# Antibody substitutions at an acidic and hydrophobic globin surface

The site on this globin from Catenulisporales posed a mixed chemical problem. Aliphatic and aromatic side chains, which favor burial, lay beside carboxylates, which need water or polar partners. An antibody Fv had to accommodate both across helices and adjoining loops.

Target sequence: MSESQNQSQWERVGGEAAIKAVLDRFYEGVLDEPQLAGFFESVAVDDIKPHMAEVLQVVLGGPGARTDIDLAGYLTEAHADLGVSLSDFELTGKVLLDTLEEFSVPDDIVETIEGVLATVQPFVVAA

Starting Fv: VH: QVQLLESGGGLVQPGGSLRLSCAASGFDLSYYTMSWVRQAPGKGLEWVSGITPGFARKYYADSVKGRFTISRDNSKNTLYLQMNSLRAEDTAVYYCARLRVDSYDSYYFDYWGQGTLVTVSS VL: QSVLTQPPSASGTPGQRVTISCSGSSSLLGVTAVSWYQQLPGTAPKLLIYKNNERPSGVPDRFSGSKSGTSASLAISGLQSEDEADYYCSAFDFSRRAHVFGGGTKLTVL

Predicted starting complex, target first:
């Protein structure tokens, strides 16, 4: 068994450089969706990407990942009063998963990200 | 550790303007809703304004709406309050405070600065 | 609009138990948790209780909180002279996304 030699999912996906490329493509896809683009009319995507990158670093076990972020509190406050519907959330998730497929991300990493999407949904979707 | 340090208070005439700053250290301000809370001399605490993480939505107490503007500069880890059209009733110590949200229904300020005094003399 | 009501003062002798009440509307205390803040003379407020009854690290267990319906209570057992301070309850108004503080209770240790 080679557990001591296994890379984190973060390292296996290609680390910071690969995640930046994925997120750039992801947000291009989001802004191309008429259903989603309106959420970004008054905010620059570049103000949001660093937080998404840091969340993915935590999720995928990247070196130096923050362990003290209150992720539920952050997501709740960031999405408060935006009116994100379940349909909006599901479309966003599809754009992300399609982007991961485009980059040939390994299936186990895609499954990790799918699980996180399910976990964070209650903090993002409007009650 | 976590520290919040307010500055920019002082004496100002009615109708004047003042800009408060709150320098944060020991945490990344961009992940939290940050608020200003004030206390007039001999009085209780009054929430003034808050700014959310991410989309940076801004909220104000009715008493300051249209006169005060909250903002932040994440690159400087600093929160601001621009106060315009100041009135005698705005005289108070102004505190910067960090908001936590727990269990979707629990909202509380876990860290406070030491405050900065604003005096609006009539 | 939204109001949290506290008695303006409370008192006790060292070693006794003191309670401080906080009441509000069902649309406020009926739907959100209460937090409590201690303000020693000449200092900033400090978080004492959150989530109705939880203590942050460093707050002694002689401080306790409870909430039932539209009423919340802070209890201080084994009262000490250093507990002499102002105490504020607070809750969140979801409709305005505004924080509401009670008027404060001045605790005197006799």
């Amino acid at each position: 068994m080679s557990e001591s030699q296994n890379q984190s999912q973060w390292e296996r996906v290609g680390g910071e450089a690969a995640i930046k490329a994925v997120l750039d493509r992801f947000y291009e896809g989001v802004l191309d969706e008429p259903q989603l683009a309106g959420f970004f009319e008054s905010v620059a995507v570049d103000d949001i990407k660093p937080h998404m990158a840091e969340v993915l670093q935590v999720v995928l076990g990247g070196p130096g990942a923050r362990t003290d972020i209150d992720l539920a509190g952050y997501l709740t406050e960031a999405h408060a009063d935006l009116g994100v519907s379940l349909s909006d959330f599901e479309l966003t998730g599809k754009v992300l998963l399609d982007t991961l497929e485009e980059f040939s991300v390994p299936d186990d990493i895609v499954e990790t990200i799918e699980g996180v999407l399910a976990t964070v949904q209650p903090f993002v979707v409007a009650a | 550790q976590v520290q919040l340090l307010e500055s920019g208070g002082g004496l100002v005439q009615p109708g004047g303007s003042l800009r408060l700053s709150c320098a944060a250290s020991g945490f990344d301000l961009s992940y939290y809703t940050m608020s200003w809370v004030r206390q007039a001399p001999g009085k209780g605490l009054e929430w003034v304004s808050g700014i959310t993480p991410g989309f940076a939505r801004k909220y104000y107490a009715d008493s300051v709406k249209g006169r005060f503007t909250i903002s932040r500069d994440n690159s400087k880890n600093t929160l601001y309050l621009q106060m315009n059209s100041l009135r005698a009733e705005d005289t108070a110590v102004y505190y910067c405070a960090r908001l936590r949200v727990d269990s979707y229904d629990s909202y509380y300020f876990d860290y406070w600065g030491q405050g900065t005094l604003v005096t609006v003399s009539s | 609009q939204s109001v949290l009501t506290q008695p303006p003062s409370a008192s006790g002798t060292p070693g006794q138990r003191v309670t401080i009440s906080c009441s509000g509307s069902s649309s406020l205390l009926g739907v959100t948790a209460v937090s409590w803040y201690q303000q020693l003379p000449g200092t900033a407020p400090k978080l004492l209780i959150y989530k109705n009854n939880e203590r942050p690290s460093g707050v002694p267990d002689r401080f306790s909180g409870s909430k039932s319906g539209t009423s919340a209570s802070l209890a201080i057992s084994g009262l000490q002279s250093e507990d002499e301070a102002d105490y504020y309850c607070s809750a969140f108004d979801f409709s305005r996304r505004a924080h509401v503080f009670g008027g404060g209770t001045k605790l005197t240790v006799l």

All structures and binding changes were computational predictions, and none was checked by experiment. Antibody residues are marked HC (heavy chain) or LC (light chain) and numbered sequentially along each chain; unmarked residues belong to the target. Each step modified, and was compared with, the best design so far.

## HC CDR1 and CDR2 at the helical face

In step 1, HC p.Ser30Lys with HC p.Pro53Gln was predicted to be severely damaging. HC Ser30 had hydrogen-bonded to His51, and HC Pro53 had rested against Tyr74, Glu77 and Ala78. The variant could not be placed reliably, so crowding by the longer side chains remained only a possibility. The starting design was retained.

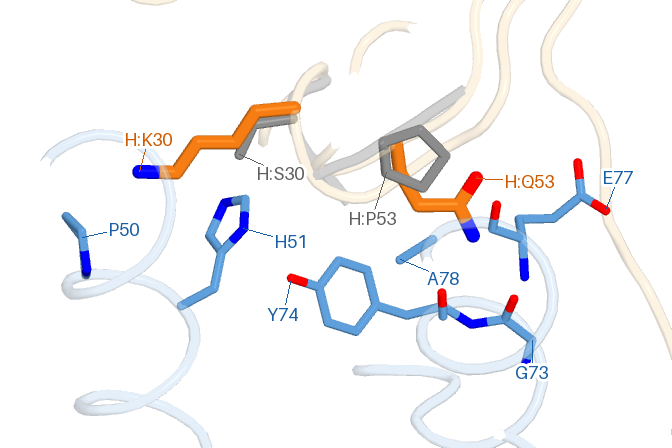
HC p.Pro53Gln and HC p.Ser30Lys are overlaid on the earlier pose near His51, Tyr74 and Glu77, with old side chains gray, new ones orange and target residues blue. In every panel, a dashed line is a polar contact in that particular model; the text follows the consensus of the predictions, so the two can differ.

Step 2 combined HC p.Phe55Leu and HC p.Tyr104Phe, and the modelled interaction got weaker. HC Leu55 kept Val43 and Leu82 but no longer reached Phe40 or Ile48. HC Phe104 added Pro122 to the existing Phe123 contact. Reduced hydrophobic coverage by leucine may have outweighed that gain, and neither substitution was kept.

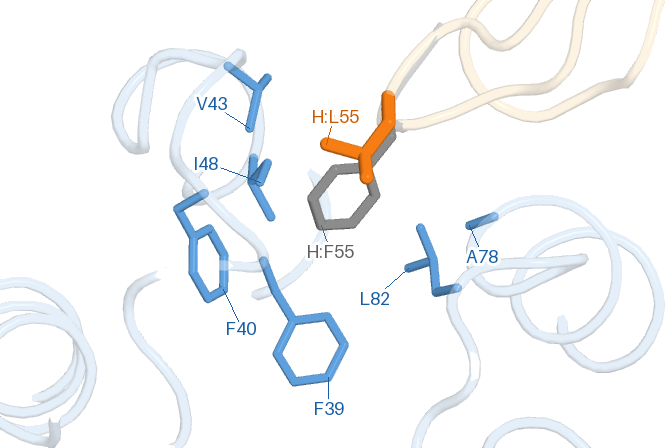
HC p.Phe55Leu is shown with Phe40, Val43, Ile48 and Leu82.

Step 3 introduced HC p.Tyr31Trp and HC p.Gly54Ile, which together were predicted to be advantageous. HC Trp31 gave up tyrosine's hydrogen bond to Glu54 but added Val55 to its packing against His51, Glu54, Ile69 and Tyr74. Where glycine had made little contact, HC Ile54 met Ile48, His51, Tyr74 and Ala78. HC Phe55 lost Phe40 and Ile48, while HC Tyr32 gained a hydrogen bond to the Asp68 backbone. Greater nonpolar burial probably explained the result, and both substitutions were carried forward.

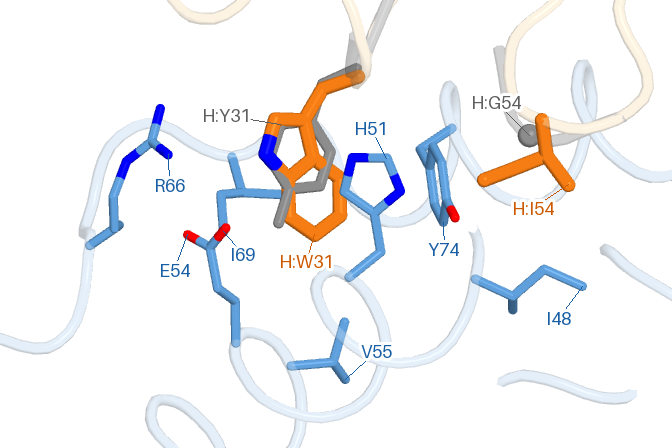
HC p.Tyr31Trp and HC p.Gly54Ile are shown with Ile48, His51, Glu54, Val55 and Tyr74.

With HC p.Ser30Gly and HC p.Pro53Gly in step 4, the antibody was predicted to bind far more weakly, and the pair was discarded. No dependable model of the complex emerged. Glycine removed the hydroxyl that bonded to His51 and the ring that lay against Tyr74 and Glu77. Together with step 1, this suggested that at least one position needed its original shape.

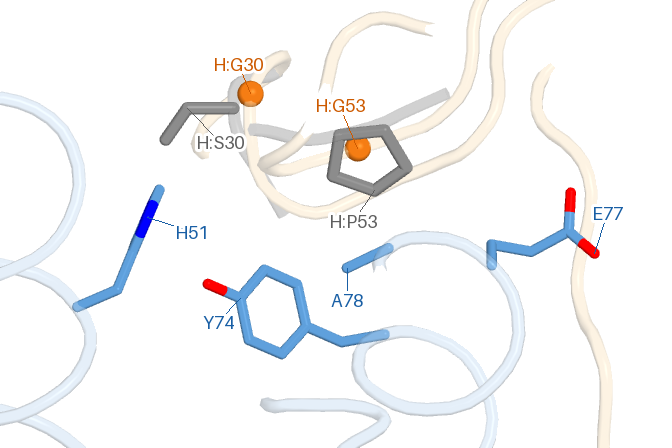
HC p.Pro53Gly and HC p.Ser30Gly are superimposed on the earlier pose beside His51, Tyr74, Glu77 and Ala78.

## HC CDR2 between Ile48 and the Ala80 loop

HC p.Arg57Phe, alone in step 5, was predicted to be highly damaging and was dropped. HC Arg57 had hydrogen-bonded to the Ala80 backbone and lain against Asp81. A rigid, nonpolar ring may have suited this acidic edge poorly, although the variant's pose was too uncertain to show it.

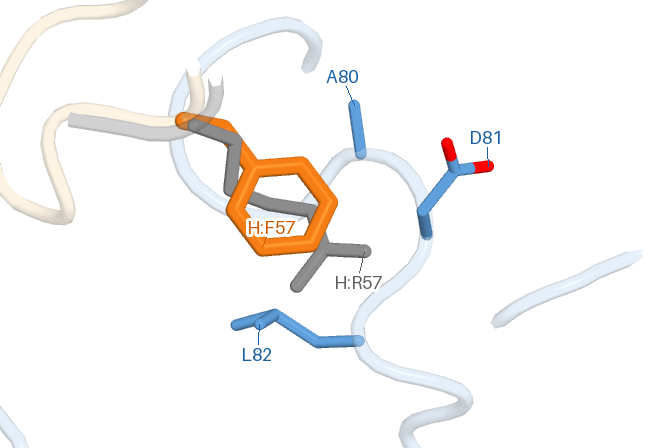
HC p.Arg57Phe is laid onto the earlier pose next to Ala80, Asp81 and Leu82.

In step 6, HC p.Ile54Phe made the modelled interaction much weaker. Phenylalanine retained Ile48 and Ala78 but lost His51 and Tyr74. HC Arg57 left Asp81 and gained hydrogen bonds to the Glu77 and Ala78 backbones. The ring was probably too bulky for the space, and isoleucine stayed.

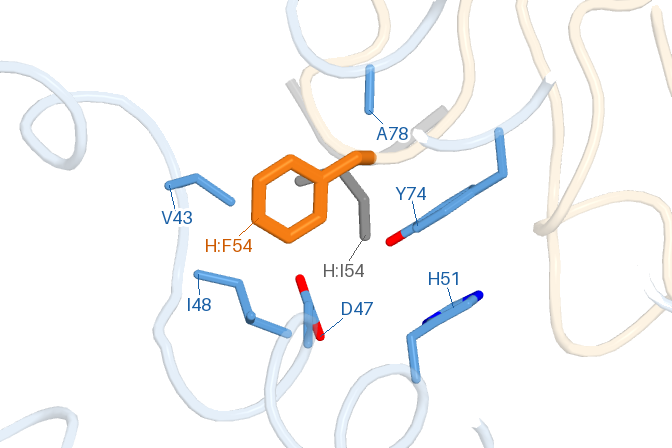
HC p.Ile54Phe is shown among Ile48, His51, Tyr74 and Ala78.

Step 7 paired HC p.Tyr32Asn with HC p.Ile54Asn, giving a variant predicted to bind more weakly. HC Asn32 lost the bond to the Asp68 backbone and only grazed Asp70. HC Asn54 hydrogen-bonded to His51 and Tyr74 but left Ile48 and Ala78. The new polar contacts apparently did not repay the combined losses, and the best design so far was unchanged.

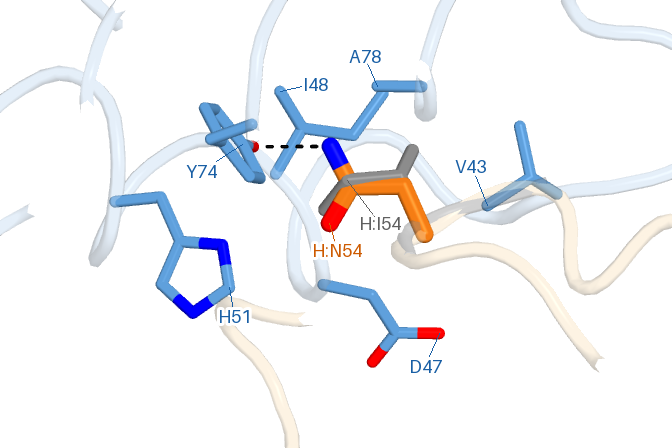
HC p.Ile54Asn is shown with Ile48, His51, Tyr74 and Ala78.

For HC p.Thr52Tyr with HC p.Arg57Lys in step 8, the prediction was much weaker binding. HC Tyr52 added Ala80 to threonine's contact with Glu77, and HC Lys57 kept the Ala80 backbone bond but lost Asp81. Despite small gains elsewhere, HC Ile54 came away from Ile48 and His51, suggesting that the large tyrosine had displaced the loop. The pair was not adopted.

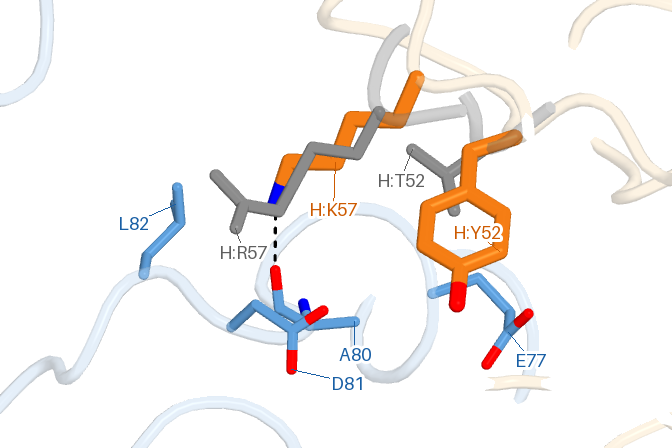
HC p.Arg57Lys and HC p.Thr52Tyr are shown beside Glu77, Ala80 and Asp81.

## Glu77 and the rim of the site

Step 9 brought in HC p.Thr33Val and LC p.Arg97His, predicted to be very damaging. Both original residues had engaged Glu77, HC Thr33 by a hydrogen bond and LC Arg97 by a salt bridge. Valine lacks a hydroxyl and histidine is mostly neutral, so the carboxylate may have been left without these partners. No credible pose was obtained, and both originals remained.

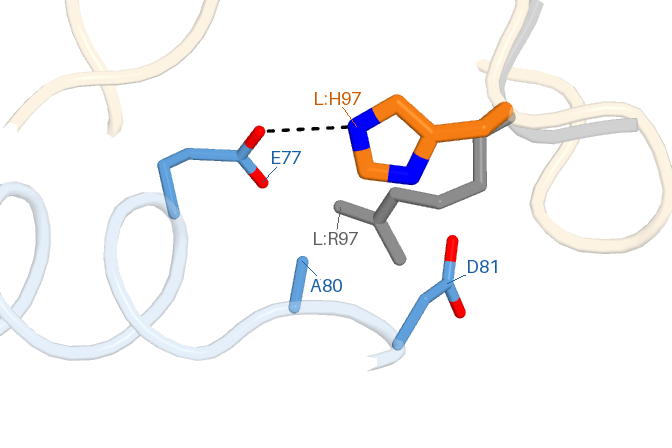
LC p.Arg97His is shown with Glu77, Ala80 and Asp81.

After HC p.Phe55Tyr in step 10, the modelled interaction got stronger. The ring still lay against Val43 and Leu82, and the new residue hydrogen-bonded to the Phe39 backbone. HC Ser30 and HC Val101 also gained backbone hydrogen bonds to His51 and Asp70, respectively. The added hydroxyl plausibly anchored the edge of the hydrophobic patch at no cost in packing. This variant became the best design so far.

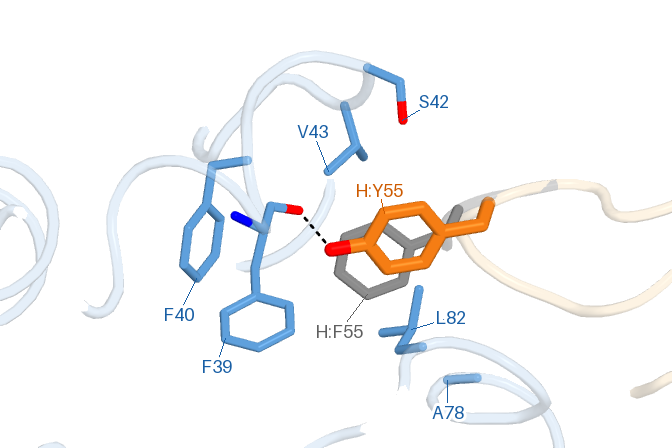
HC p.Phe55Tyr is shown with Phe39, Val43 and Leu82.

Step 11, HC p.Asp28Trp plus HC p.Thr33Asp, was predicted to weaken binding greatly and was set aside. Tryptophan removed a negative charge near Glu54, but aspartate introduced one where HC Thr33 had bonded to Glu77. Repulsion there was a reasonable inference, though without a reliable pose or separate variants it could not be established.

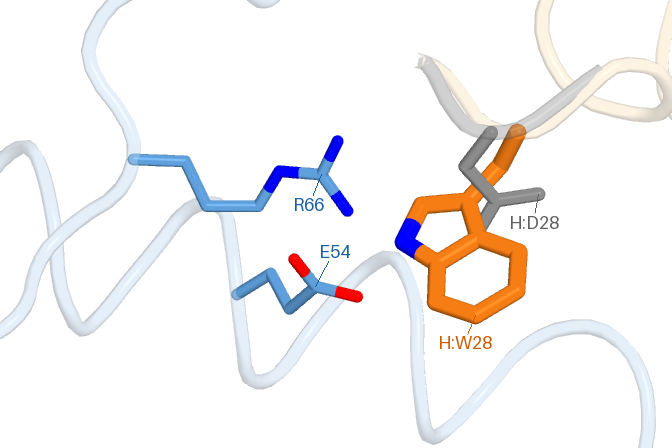
HC p.Asp28Trp is overlaid on the earlier pose near Glu54 and Arg66.

HC p.Tyr107Pro in step 12 was predicted to be damaging. Tyrosine had only brushed Thr76 and Glu77, and proline made no persistent contact, so direct contacts explained little. However, LC Arg97 moved its salt bridge from Glu77 to Asp81, and HC Ser30 lost its backbone bond to His51. Proline may have reshaped HC CDR3 and disturbed its neighbors; tyrosine was retained.

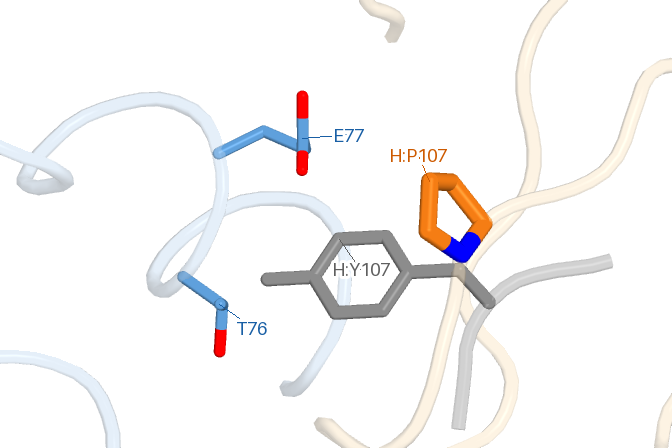
HC p.Tyr107Pro is shown near Thr76 and Glu77.

In step 13, the variant carrying HC p.Tyr55Gly and HC p.Arg57Lys was predicted to bind more weakly. Glycine gave up Phe39, Val43 and Leu82, while HC Lys57 lost the Ala80 bond and barely reached that loop. HC Ile54 shifted from Tyr74 and Ala78 toward Val43. Removal of the ring was the likelier cause, and the variant went no further.

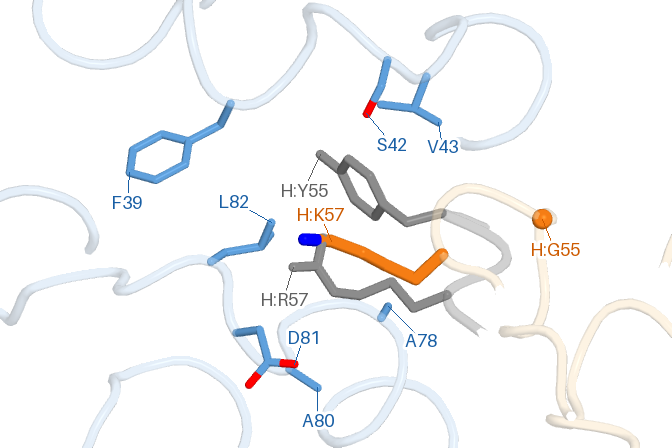
HC p.Arg57Lys and HC p.Tyr55Gly are shown with Phe39, Val43, Ala80, Asp81 and Leu82.

## HC CDR3 from Asp70 to Val125

The modelled interaction got weaker with HC p.Arg100Lys and HC p.Val101Ile in step 14. HC Lys100 still touched Asp70 but lacked arginine's salt bridge. HC Ile101 added packing against Thr76 while losing valine's backbone hydrogen bonds to Asp70 and Gly73. These chemically conservative substitutions seemed to disrupt a precise polar arrangement, and neither was kept.

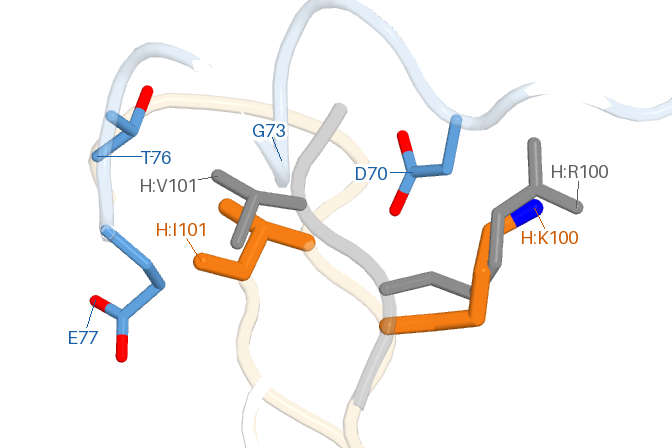
HC p.Val101Ile and HC p.Arg100Lys are shown with Asp70, Gly73, Thr76 and Glu77.

Step 15 joined HC p.Arg57Lys to HC p.Tyr104Lys, and the antibody was predicted to bind more tightly. HC Tyr104 had by then only skimmed Phe123, whereas HC Lys104 packed against it and hydrogen-bonded to the Pro122 and Val125 backbones. HC Lys57 stayed against Asp81 without the Ala80 bond, which was therefore apparently dispensable. An amine reaching backbone carbonyls could explain the gain, although HC Lys104 was not tested alone. Both substitutions were carried forward.

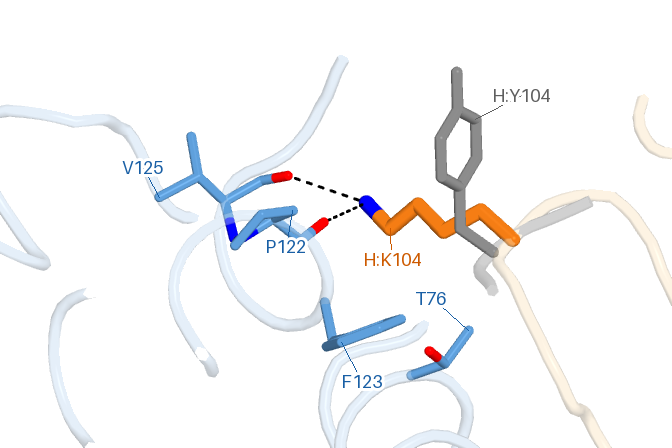
HC p.Tyr104Lys is shown with Pro122, Phe123 and Val125.

In step 16, HC p.Leu99Arg with LC p.His99Val was predicted to be tolerated, with essentially no change in binding. HC Arg99 replaced packing against Glu77 with a salt bridge, but HC Val101 lost its backbone bonds to Asp70 and Gly73, and HC Tyr32 left Asp70. Neither residue at LC position 99 contacted the target steadily. Gains and losses may have cancelled, and the best design so far stood.

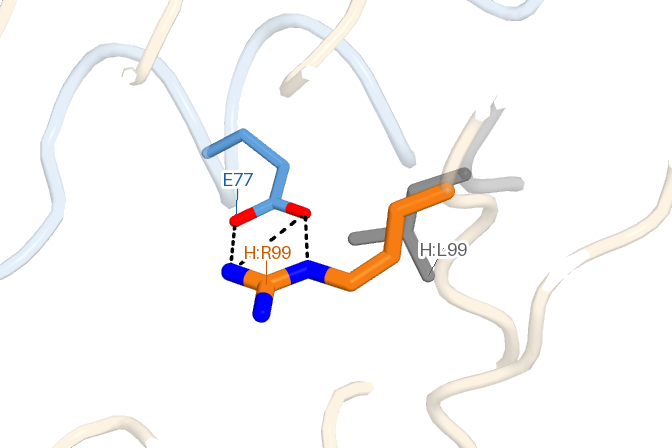
HC p.Leu99Arg is shown beside Glu77.

## The complete interface

The best design overall came from step 15 and carried HC p.Tyr31Trp, HC p.Gly54Ile, HC p.Phe55Tyr, HC p.Arg57Lys and HC p.Tyr104Lys. It was predicted to bind far more tightly than the starting Fv, and its interface was modelled with confidence.

Final Fv: VH: QVQLLESGGGLVQPGGSLRLSCAASGFDLSWYTMSWVRQAPGKGLEWVSGITPIYAKKYYADSVKGRFTISRDNSKNTLYLQMNSLRAEDTAVYYCARLRVDSKDSYYFDYWGQGTLVTVSS VL: QSVLTQPPSASGTPGQRVTISCSGSSSLLGVTAVSWYQQLPGTAPKLLIYKNNERPSGVPDRFSGSKSGTSASLAISGLQSEDEADYYCSAFDFSRRAHVFGGGTKLTVL

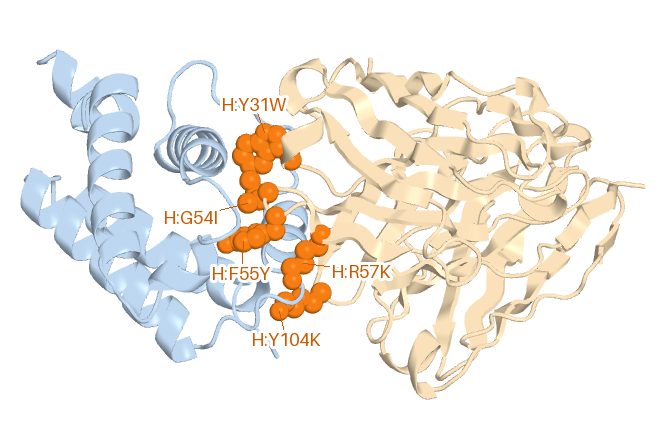
The final complex is shown with the target pale blue, the antibody pale orange and side chains that differ from the start as orange spheres.

The predictions favored closely fitted side chains over the hydrophobic surface: a large aromatic at HC 31 against Val55, Ile69 and Tyr74, a branched aliphatic at HC 54 against Ile48 and Ala78, and tyrosine at HC 55 covering Val43 and Leu82 while bonding to the Phe39 backbone. HC Ser30 and HC Pro53 were best left intact.

Around the carboxylates, the models preferred hydrogen-bond donors and cations: HC Thr33 and LC Arg97 at Glu77, HC Arg100 at Asp70, and lysine or arginine at HC 57 beside Asp81. They also favored HC Val101 with its backbone bonds and HC Lys104 reaching the Pro122 and Val125 backbones. Several of these preferences rested on paired substitutions.

The clearest substitutions to avoid, on these predictions, were phenylalanine at HC 54 or HC 57 and proline at HC 107. Paired changes also argued against bulk at HC 52, loss of the ring at HC 55 and negative charge facing Glu77.